Scientist: Which surface of the target, a bacterial DUF3764 domain-containing protein, does this antibody Fv cover?

The target is: MKIIASIKLTKGYEHWKSAIESEHHKKTREDFGIFSLEFGYQEESGRVFIVEEMESAVSGNQFLAKNPDYVDEDGVDPSSLQVIVLKS

The starting heavy and light chains are: VH: QVQLVQSGAEVKKPGASVKVSCKASGYTFTTRAIHWVRQAPGQGLEWMGNIYPYSGNTNYAEKFKNRVTMTRDTSISTAYMELSRLRSDDTAVYYCARDDLKIGLDYWGQGTLVTVSS VL: DIVMTQSPLSLPVTPGEPASISCRSSQNLGPFFGEFDLEWYLQKPGQSPQLLIYKVSERASGVPDRFSGSGSGTDFTLKISRVEAEDVGVYYCFQNLYRTSTFGQGTKVEIK

This is the structural model for those sequences.
Amino acid sequence: MKIIASIKLTKGYEHWKSAIESEHHKKTREDFGIFSLEFGYQEESGRVFIVEEMESAVSGNQFLAKNPDYVDEDGVDPSSLQVIVLKS
Amino acid sequence: QVQLVQSGAEVKKPGASVKVSCKASGYTFTTRAIHWVRQAPGQGLEWMGNIYPYSGNTNYAEKFKNRVTMTRDTSISTAYMELSRLRSDDTAVYYCARDDLKIGLDYWGQGTLVTVSS
Amino acid sequence: DIVMTQSPLSLPVTPGEPASISCRSSQNLGPFFGEFDLEWYLQKPGQSPQLLIYKVSERASGVPDRFSGSGSGTDFTLKISRVEAEDVGVYYCFQNLYRTSTFGQGTKVEIK
């Protein structure tokens, strides 16, 4: 399934980008069948917008719940998460 | 077709270690987690931990975290569970199971009996 | 670790009668992305466990429609509309949402 996720950053865009582009972070999310297709930063809101492909909603659930340390490591505010499911 | 084939039965003495293997076939090994579950005679299923083969990340149940190590070798599509400092109450059938990201633990190994006796 | 509590632990049934098994989690199992992560497994005598139900209510491939799951939050139920002799075994609920996963204690279903 394809989604657009958005979330507010707490440590800035360059920090977030560096974290999610690391090989370890990429391998970890791909374990859950989550593949980032594109992302961008909206300075006015302090949010990143991410186009992701994932195998199911369960994949996203498990990634978020099983990797809570990424909240601080990536510098995100989890209460601000917004998800839009796209029809392909 | 998806298949998980485990190593054979083992007899161990207290204080030893055991390493059980789980060879996967019929799918891309790195795309699904492997869970380890044991069952002592006459008892229920007990989740021990899992491994995500692509990253090598592991999670262990609190009861086992100081005695269990889960590893994998992606070149031969095989997961391993090692339990150390064995006691008689570690006598159990040990299962591996594949975690499908959409469905759950959809394929299980045949089980490996580990007997711990003096 | 999350605690999963089943009731009853032993369930003798007469063939053709309904059966119901309750499962409660110590924490909420969803919804995340509009879904709950609760599964049910059956272990028949002498066999490896098999998946019956996933996402609370979805039957796995080959599972008869006499099996149904329901629930939300922390409270979940497996029902068998008419128990058959081949349904004998131990039923487990399972949470796989959090870092560590947890089976319930099991409910032994047997013919009385």
């Amino acid at each position: 399934m394809k989604i657009i996720a958005s979330i507010k950053l707490t440590k800035g865009y360059e920090h977030w980008k560096s974290a999610i582009e690391s090989e370890h972070h990429k391998k970890t999310r791909e374990d859950f069948g989550i593949f980032s297709l594109e992302f961008g930063y909206q300075e006015e809101s302090g949010r990143v917008f991410i186009v992701e492909e994932m195998e199911s909603a369960v994949s996203g659930n498990q990634f978020l719940a099983k990797n809570p340390d990424y909240v601080d490591e990536d510098g995100v505010d989890p209460s601000s998460l917004q998800v839009i499911v796209l029809k392909s | 077709q998806v298949q998980l084939v485990q190593s054979g039965a083992e007899v161990k003495k207290p204080g030893a270690s055991v390493k059980v293997s789980c060879k996967a076939s019929g799918y891309t090994f790195t795309t699904r987690a492997i869970h380890w579950v044991r069952q002592a005679p006459g008892q229920g299923l007990e989740w021990m931990g899992n491994i995500y083969p692509y990253s090598g990340n592991t999670n262990y149940a609190e009861k086992f975290k100081n005695r269990v190590t889960m590893t994998r070798d992606t070149s031969i599509s095989t997961a391993y569970m090692e339990l150390s400092r064995l006691r008689s109450d570690d006598t159990a059938v040990y299962y591996c199971a594949r975690d499908d990201l959409k469905i759950g633990l959809d394929y299980w190994g045949q089980g490996t009996l580990v007997t711990v006796s003096s | 670790d999350i605690v999963m509590t089943q009731s009853p632990l032993s369930l003798p049934v007469t063939p053709g009668e309904p059966a119901s098994i309750s499962c409660r989690s110590s924490q909420n199992l969803g919804p995340f992305f509009g879904e709950f992560d609760l599964e049910w497994y059956l272990q028949k005598p002498g066999q490896s466990p098999q998946l019956l139900i996933y996402k609370v209510s979805e039957r796995a491939s080959g599972v008869p429609d006499r099996f149904s799951g329901s629930g939300s939050g922390t409270d979940f139920t497996l029902k068998i509309s008419r128990v058959e002799a081949e349904d004998v075994g131990v039923y487990y609920c399972f949470q796989n949402l959090y870092r560590t996963s947890t089976f319930g204690q099991g409910t032994k279903v047997e013919i009385k």

Colleague: A mostly helical one. The heavy chain covers target Lys27 to Phe32 and Glu55, a largely acidic patch, while the light chain lies along target Val58 to Pro68. Numbering is sequential along each chain. All structures and binding effects here come from computation, not measurement.

Scientist: What do heavy Y54D and L101V do in the first round?

Colleague: Predicted binding is about unchanged, so the start remains the reference. Heavy Asp54 gives up tyrosine's contacts with target Lys27 and Glu30 and sits near the like-charged Asp31. Heavy Val101 meets target Ser59 instead of Phe32. New light-chain contacts may compensate.

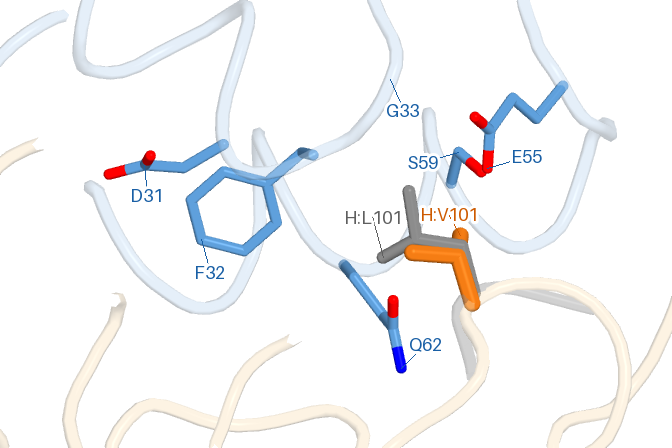
Heavy L101V near target Phe32 and Ser59, with the old side chain gray, the new orange and target residues blue. Dashes in these pictures mark polar contacts in a single prediction; the description keeps to bonds found in a majority of the models.

Scientist: And heavy Y52E, in CDR-H2?

Colleague: It is predicted to bind more weakly. The tyrosine rests against target Asp31 and Phe32. The variant cannot be placed reliably, but an acid probably suits those neighbours poorly.

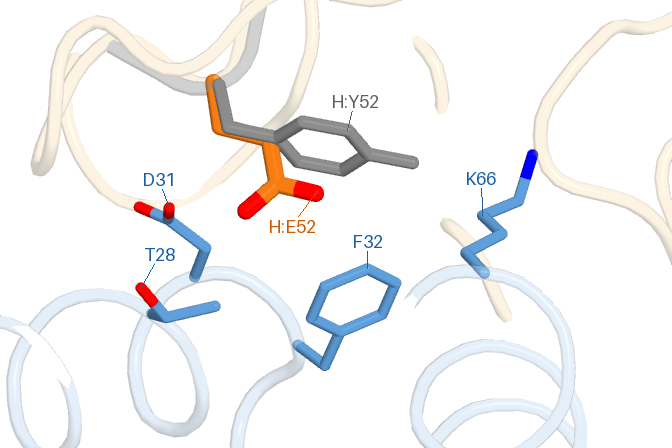
Heavy Y52E overlaid on the earlier pose, beside target Asp31 and Phe32.

Scientist: What about heavy L101R, in CDR-H3?

Colleague: This is predicted to bind much more tightly and becomes the reference. Arginine keeps leucine's contact with target Phe32, reaches Gly33 and forms a salt bridge with Glu55. That pairing may help here, as may contacts gained by heavy Asn57 and light Phe32.

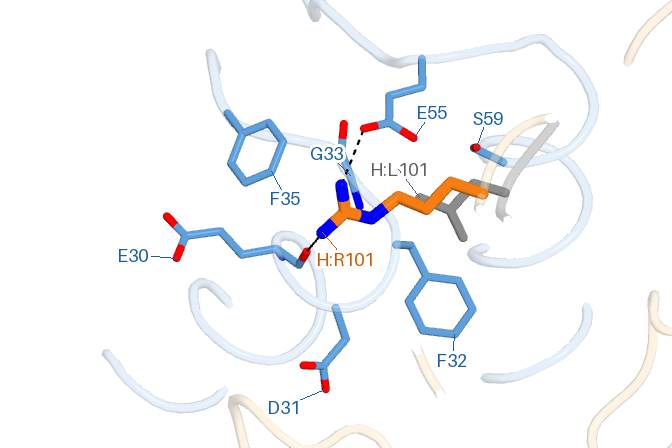
Heavy L101R with target Phe32, Gly33 and Glu55.

Scientist: Light N96H, in CDR-L3?

Colleague: Much weaker binding is predicted. The asparagine makes backbone hydrogen bonds with target Gln62 and Lys66, plus a side-chain bond to Lys66. A bulkier ring may not fit, though the variant's position is uncertain.

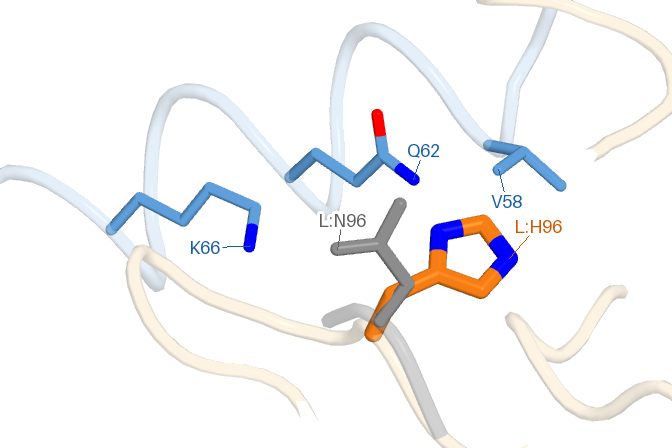
Light N96H overlaid on the earlier pose, near target Gln62 and Lys66.

Scientist: How do heavy Y52N and N57S fare together?

Colleague: The pair is predicted to bind much more weakly. It removes the ring lying on target Asp31 and Phe32 and the asparagine that hydrogen-bonds to Asp31. No dependable structure emerges, and the mutations' effects cannot be separated.

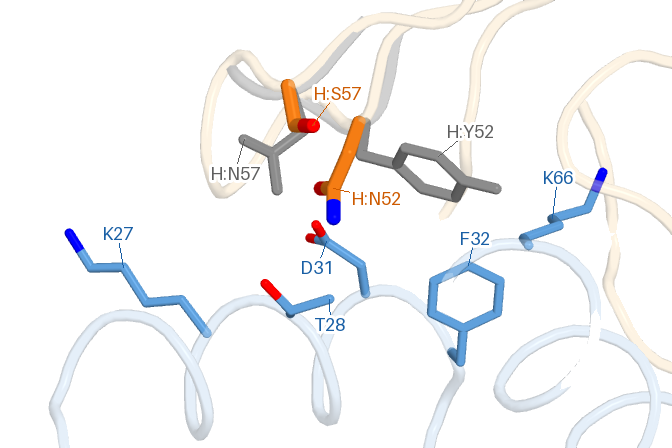
Heavy Y52N and N57S overlaid on the earlier pose, by target Thr28, Asp31 and Phe32.

Scientist: And heavy D99E, in CDR-H3?

Colleague: It is predicted to bind more tightly and is carried forward. Aspartate has no stable target contact, whereas glutamate, one carbon longer, just grazes target Gln62. The reach may help, but so faint a contact explains little.

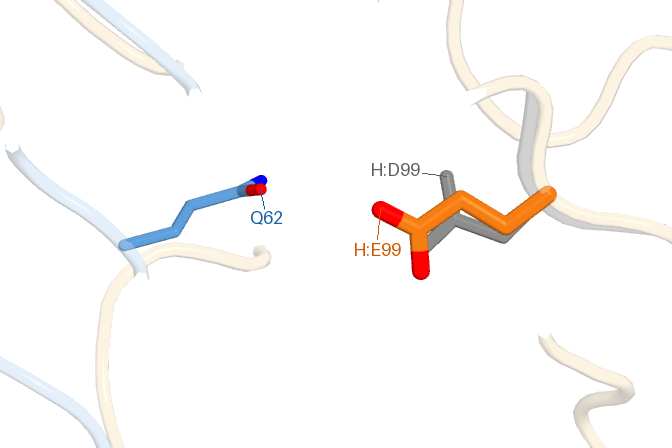
Heavy D99E with target Gln62.

Scientist: What about heavy Y52D with Y54K?

Colleague: Predicted binding is much weaker. Both rings go, one from target Asp31 and Phe32, the other from target Lys27 and Glu30. Lost packing is a plausible cause, but the new residues cannot be located with confidence.

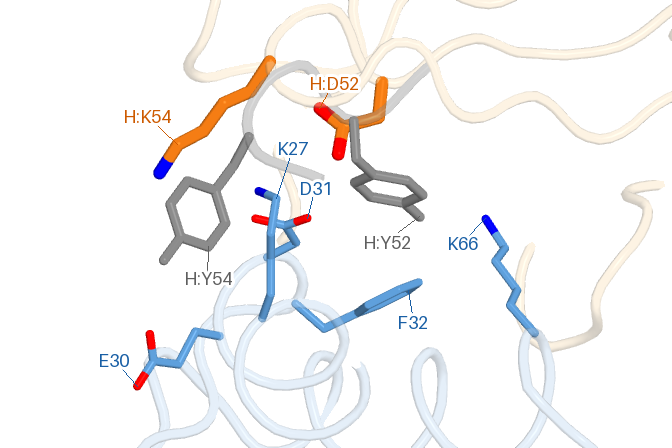
Heavy Y52D and Y54K near target Lys27, Glu30, Asp31 and Phe32.

Scientist: Heavy Y54R on its own?

Colleague: That is predicted to bind more weakly. Arginine lies against target Glu30 and Phe35 but loses tyrosine's Lys27 packing and Glu30 hydrogen bond, and some contacts elsewhere disappear. A complementary charge apparently cannot replace the ring and hydroxyl.

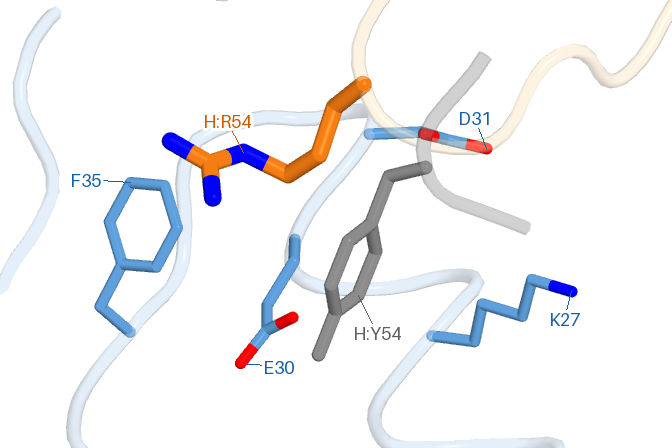
Heavy Y54R with target Lys27, Glu30 and Phe35.

Scientist: How does the round with light L97R and Y98Q go?

Colleague: The variant is predicted to bind much more weakly. Leucine nestles against target Asn61, Gln62 and Ala65, while arginine only brushes Ala65 and Lys66. Glutamine keeps tyrosine's backbone bond to target Lys66 but not its Ala65 packing. Poorer coverage of this helix may be responsible.

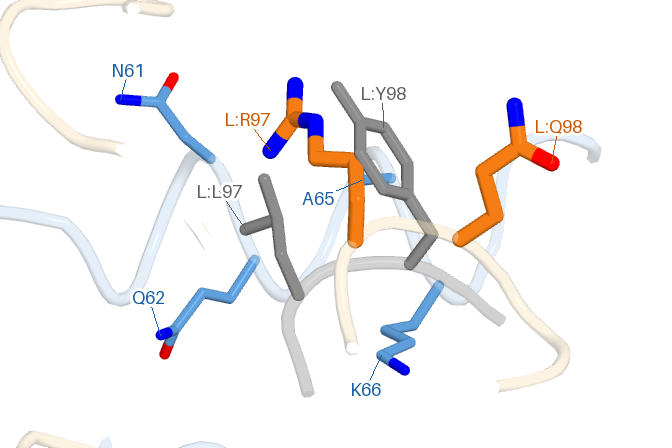
Light L97R and Y98Q along target Asn61, Gln62, Ala65 and Lys66.

Scientist: Light F33M, in CDR-L1?

Colleague: Predicted binding hardly moves, and the reference stays. Methionine keeps the ring's contacts with target Ala57 and Val83, trading Ile3, Gly60 and Asn61 for Met1 and Val85. This largely nonpolar patch seems to accept either hydrophobic side chain.

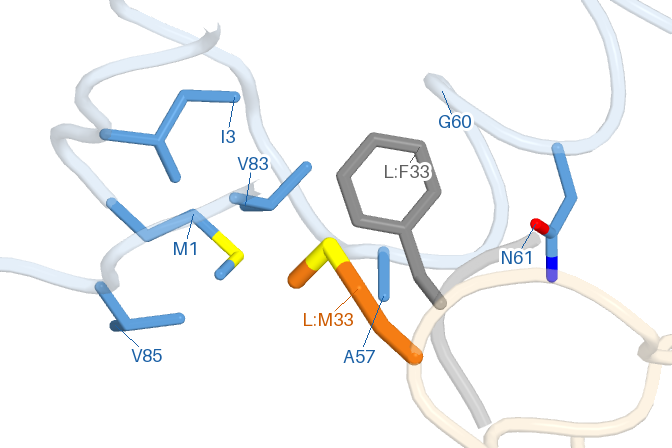
Light F33M among target Met1, Ile3, Ala57, Val83 and Val85.

Scientist: And heavy Y52K?

Colleague: It is expected to bind much more weakly. Lysine only skims target Asp31 and Phe32, and heavy Tyr54 and Ser55 lose hydrogen bonds to target Glu30 and Asp31. Since acidic, amide and basic replacements all fare poorly, the ring's packing probably matters more than charge.

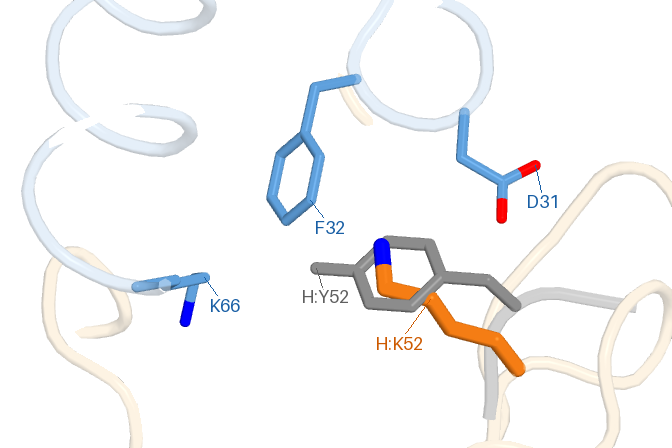
Heavy Y52K beside target Asp31 and Phe32.

Scientist: What does light N96K do?

Colleague: It weakens predicted binding. Lysine retains the backbone bond to target Lys66 but loses asparagine's side-chain bond there and the backbone bond to Gln62. As with histidine, the compact amide seems hard to replace.

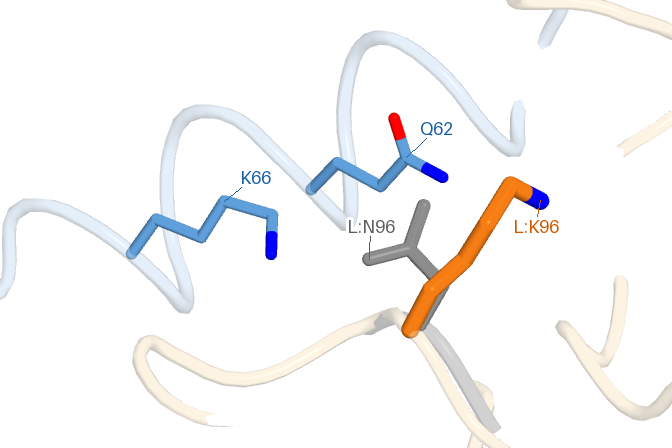
Light N96K with target Gln62 and Lys66.

Scientist: Light F32I together with A60F?

Colleague: This design is predicted to bind more tightly and becomes the reference. Light Ile32 keeps the backbone bond to target Asn61 and packing on Leu64, exchanging Asn61 and Ala65 packing for Leu81. Light Phe33 gains target Met54, though light Glu35 and Asp37 lose contacts. Light position 60, in CDR-L2, has no lasting target contact before or after. A better hydrophobic fit is plausible, but neither mutation is tested alone.

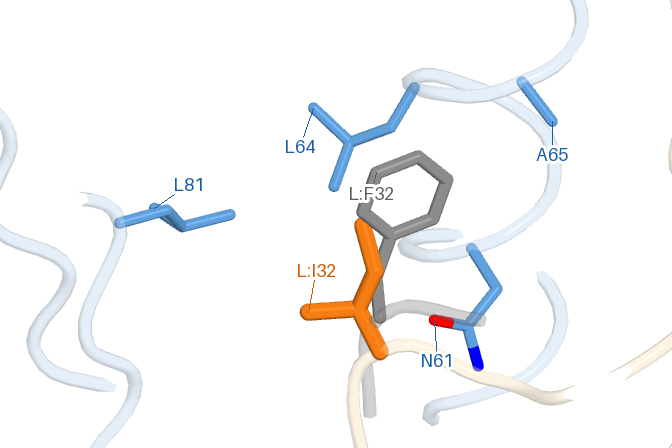
Light F32I near target Asn61, Leu64 and Leu81.

Scientist: What about reverting with heavy R101L?

Colleague: It is predicted to bind about as tightly, so arginine stays. Leucine loses the salt bridge to target Glu55 and the bond to Asp31's backbone, but lies against Phe32, Glu55 and Ser59 and makes a backbone bond with Ser56. The salt bridge thus seems dispensable now. The contacts do not settle why arginine matters so much in the earlier round.

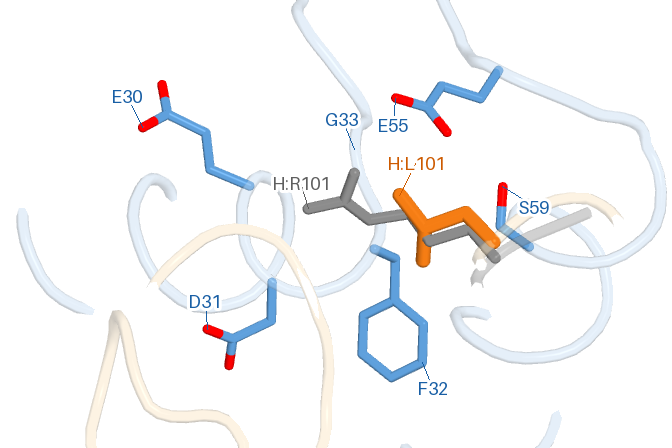
Heavy R101L with target Phe32, Glu55 and Ser59.

Scientist: Light D37K, in CDR-L1?

Colleague: The prediction is much weaker binding. Lysine keeps aspartate's contact with target Val58 and adds Gln62, but heavy Arg101, light Phe33 and light Asn96 all lose contacts. The longer, oppositely charged side chain may unsettle the surrounding loops.

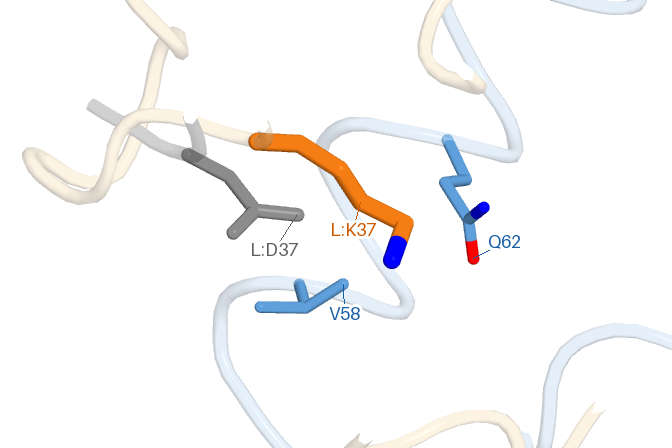
Light D37K by target Val58 and Gln62.

Scientist: And light L97H?

Colleague: That mutant is predicted to bind much more weakly. Histidine keeps leucine's contact with target Ala65 but not Asn61, and light Tyr98 slips off target Ala65. Leucine's nonpolar shape probably fits the helix better.

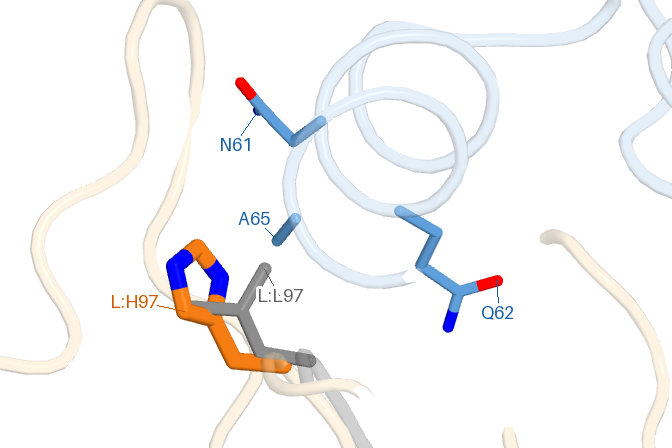
Light L97H near target Asn61 and Ala65.

Scientist: Heavy R101D with light F33I?

Colleague: Together they are predicted to bind much more weakly, with no trustworthy placement. Aspartate might repel target Glu55, arginine's partner, and isoleucine might not span the ring's patch around target Ile3, Met54 and Val83. Either or both could be responsible.

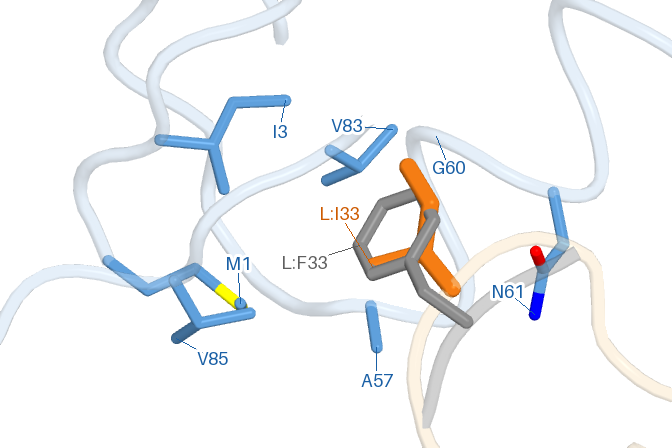
Light F33I among target Met1, Ile3, Ala57 and Val83.

Scientist: Which design is best overall?

Colleague: The one carrying heavy D99E and L101R with light F32I and A60F. It is predicted to bind much more tightly than the start, with a confidently modelled interface in which heavy Glu99 hydrogen-bonds to target Gln62.

Its sequences are: VH: QVQLVQSGAEVKKPGASVKVSCKASGYTFTTRAIHWVRQAPGQGLEWMGNIYPYSGNTNYAEKFKNRVTMTRDTSISTAYMELSRLRSDDTAVYYCAREDRKIGLDYWGQGTLVTVSS VL: DIVMTQSPLSLPVTPGEPASISCRSSQNLGPIFGEFDLEWYLQKPGQSPQLLIYKVSERFSGVPDRFSGSGSGTDFTLKISRVEAEDVGVYYCFQNLYRTSTFGQGTKVEIK

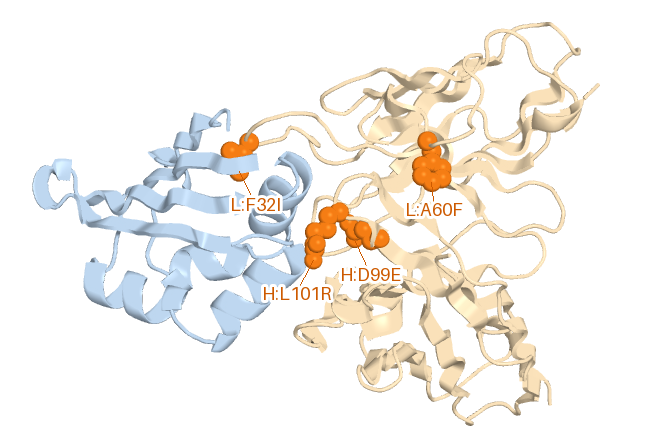
The final complex, target pale blue and binder pale orange, with side chains that differ from the start as orange spheres.

Scientist: So what does this target want from a binder?

Colleague: On the heavy chain, the predictions favor tyrosines at 52 and 54 against target Lys27 to Phe32, supported by hydrogen bonds from heavy Ser55 and Asn57. They prefer glutamate at heavy 99. Arginine at heavy 101 suits target Phe32 and Glu55, although leucine does about as well in the final background.

On the light chain, they favor hydrophobic residues at 32 and 33 for the patch around target Leu64, Leu81 and Val83, with phenylalanine or methionine at light 33. They also favor light Asn96 for hydrogen bonding to target Lys66 and light Leu97 for packing on target Asn61 and Ala65.

They argue against charged or small polar replacements for heavy Tyr52, arginine at heavy 54, lysine at light 37, and histidine or long basic side chains at light 96 and 97.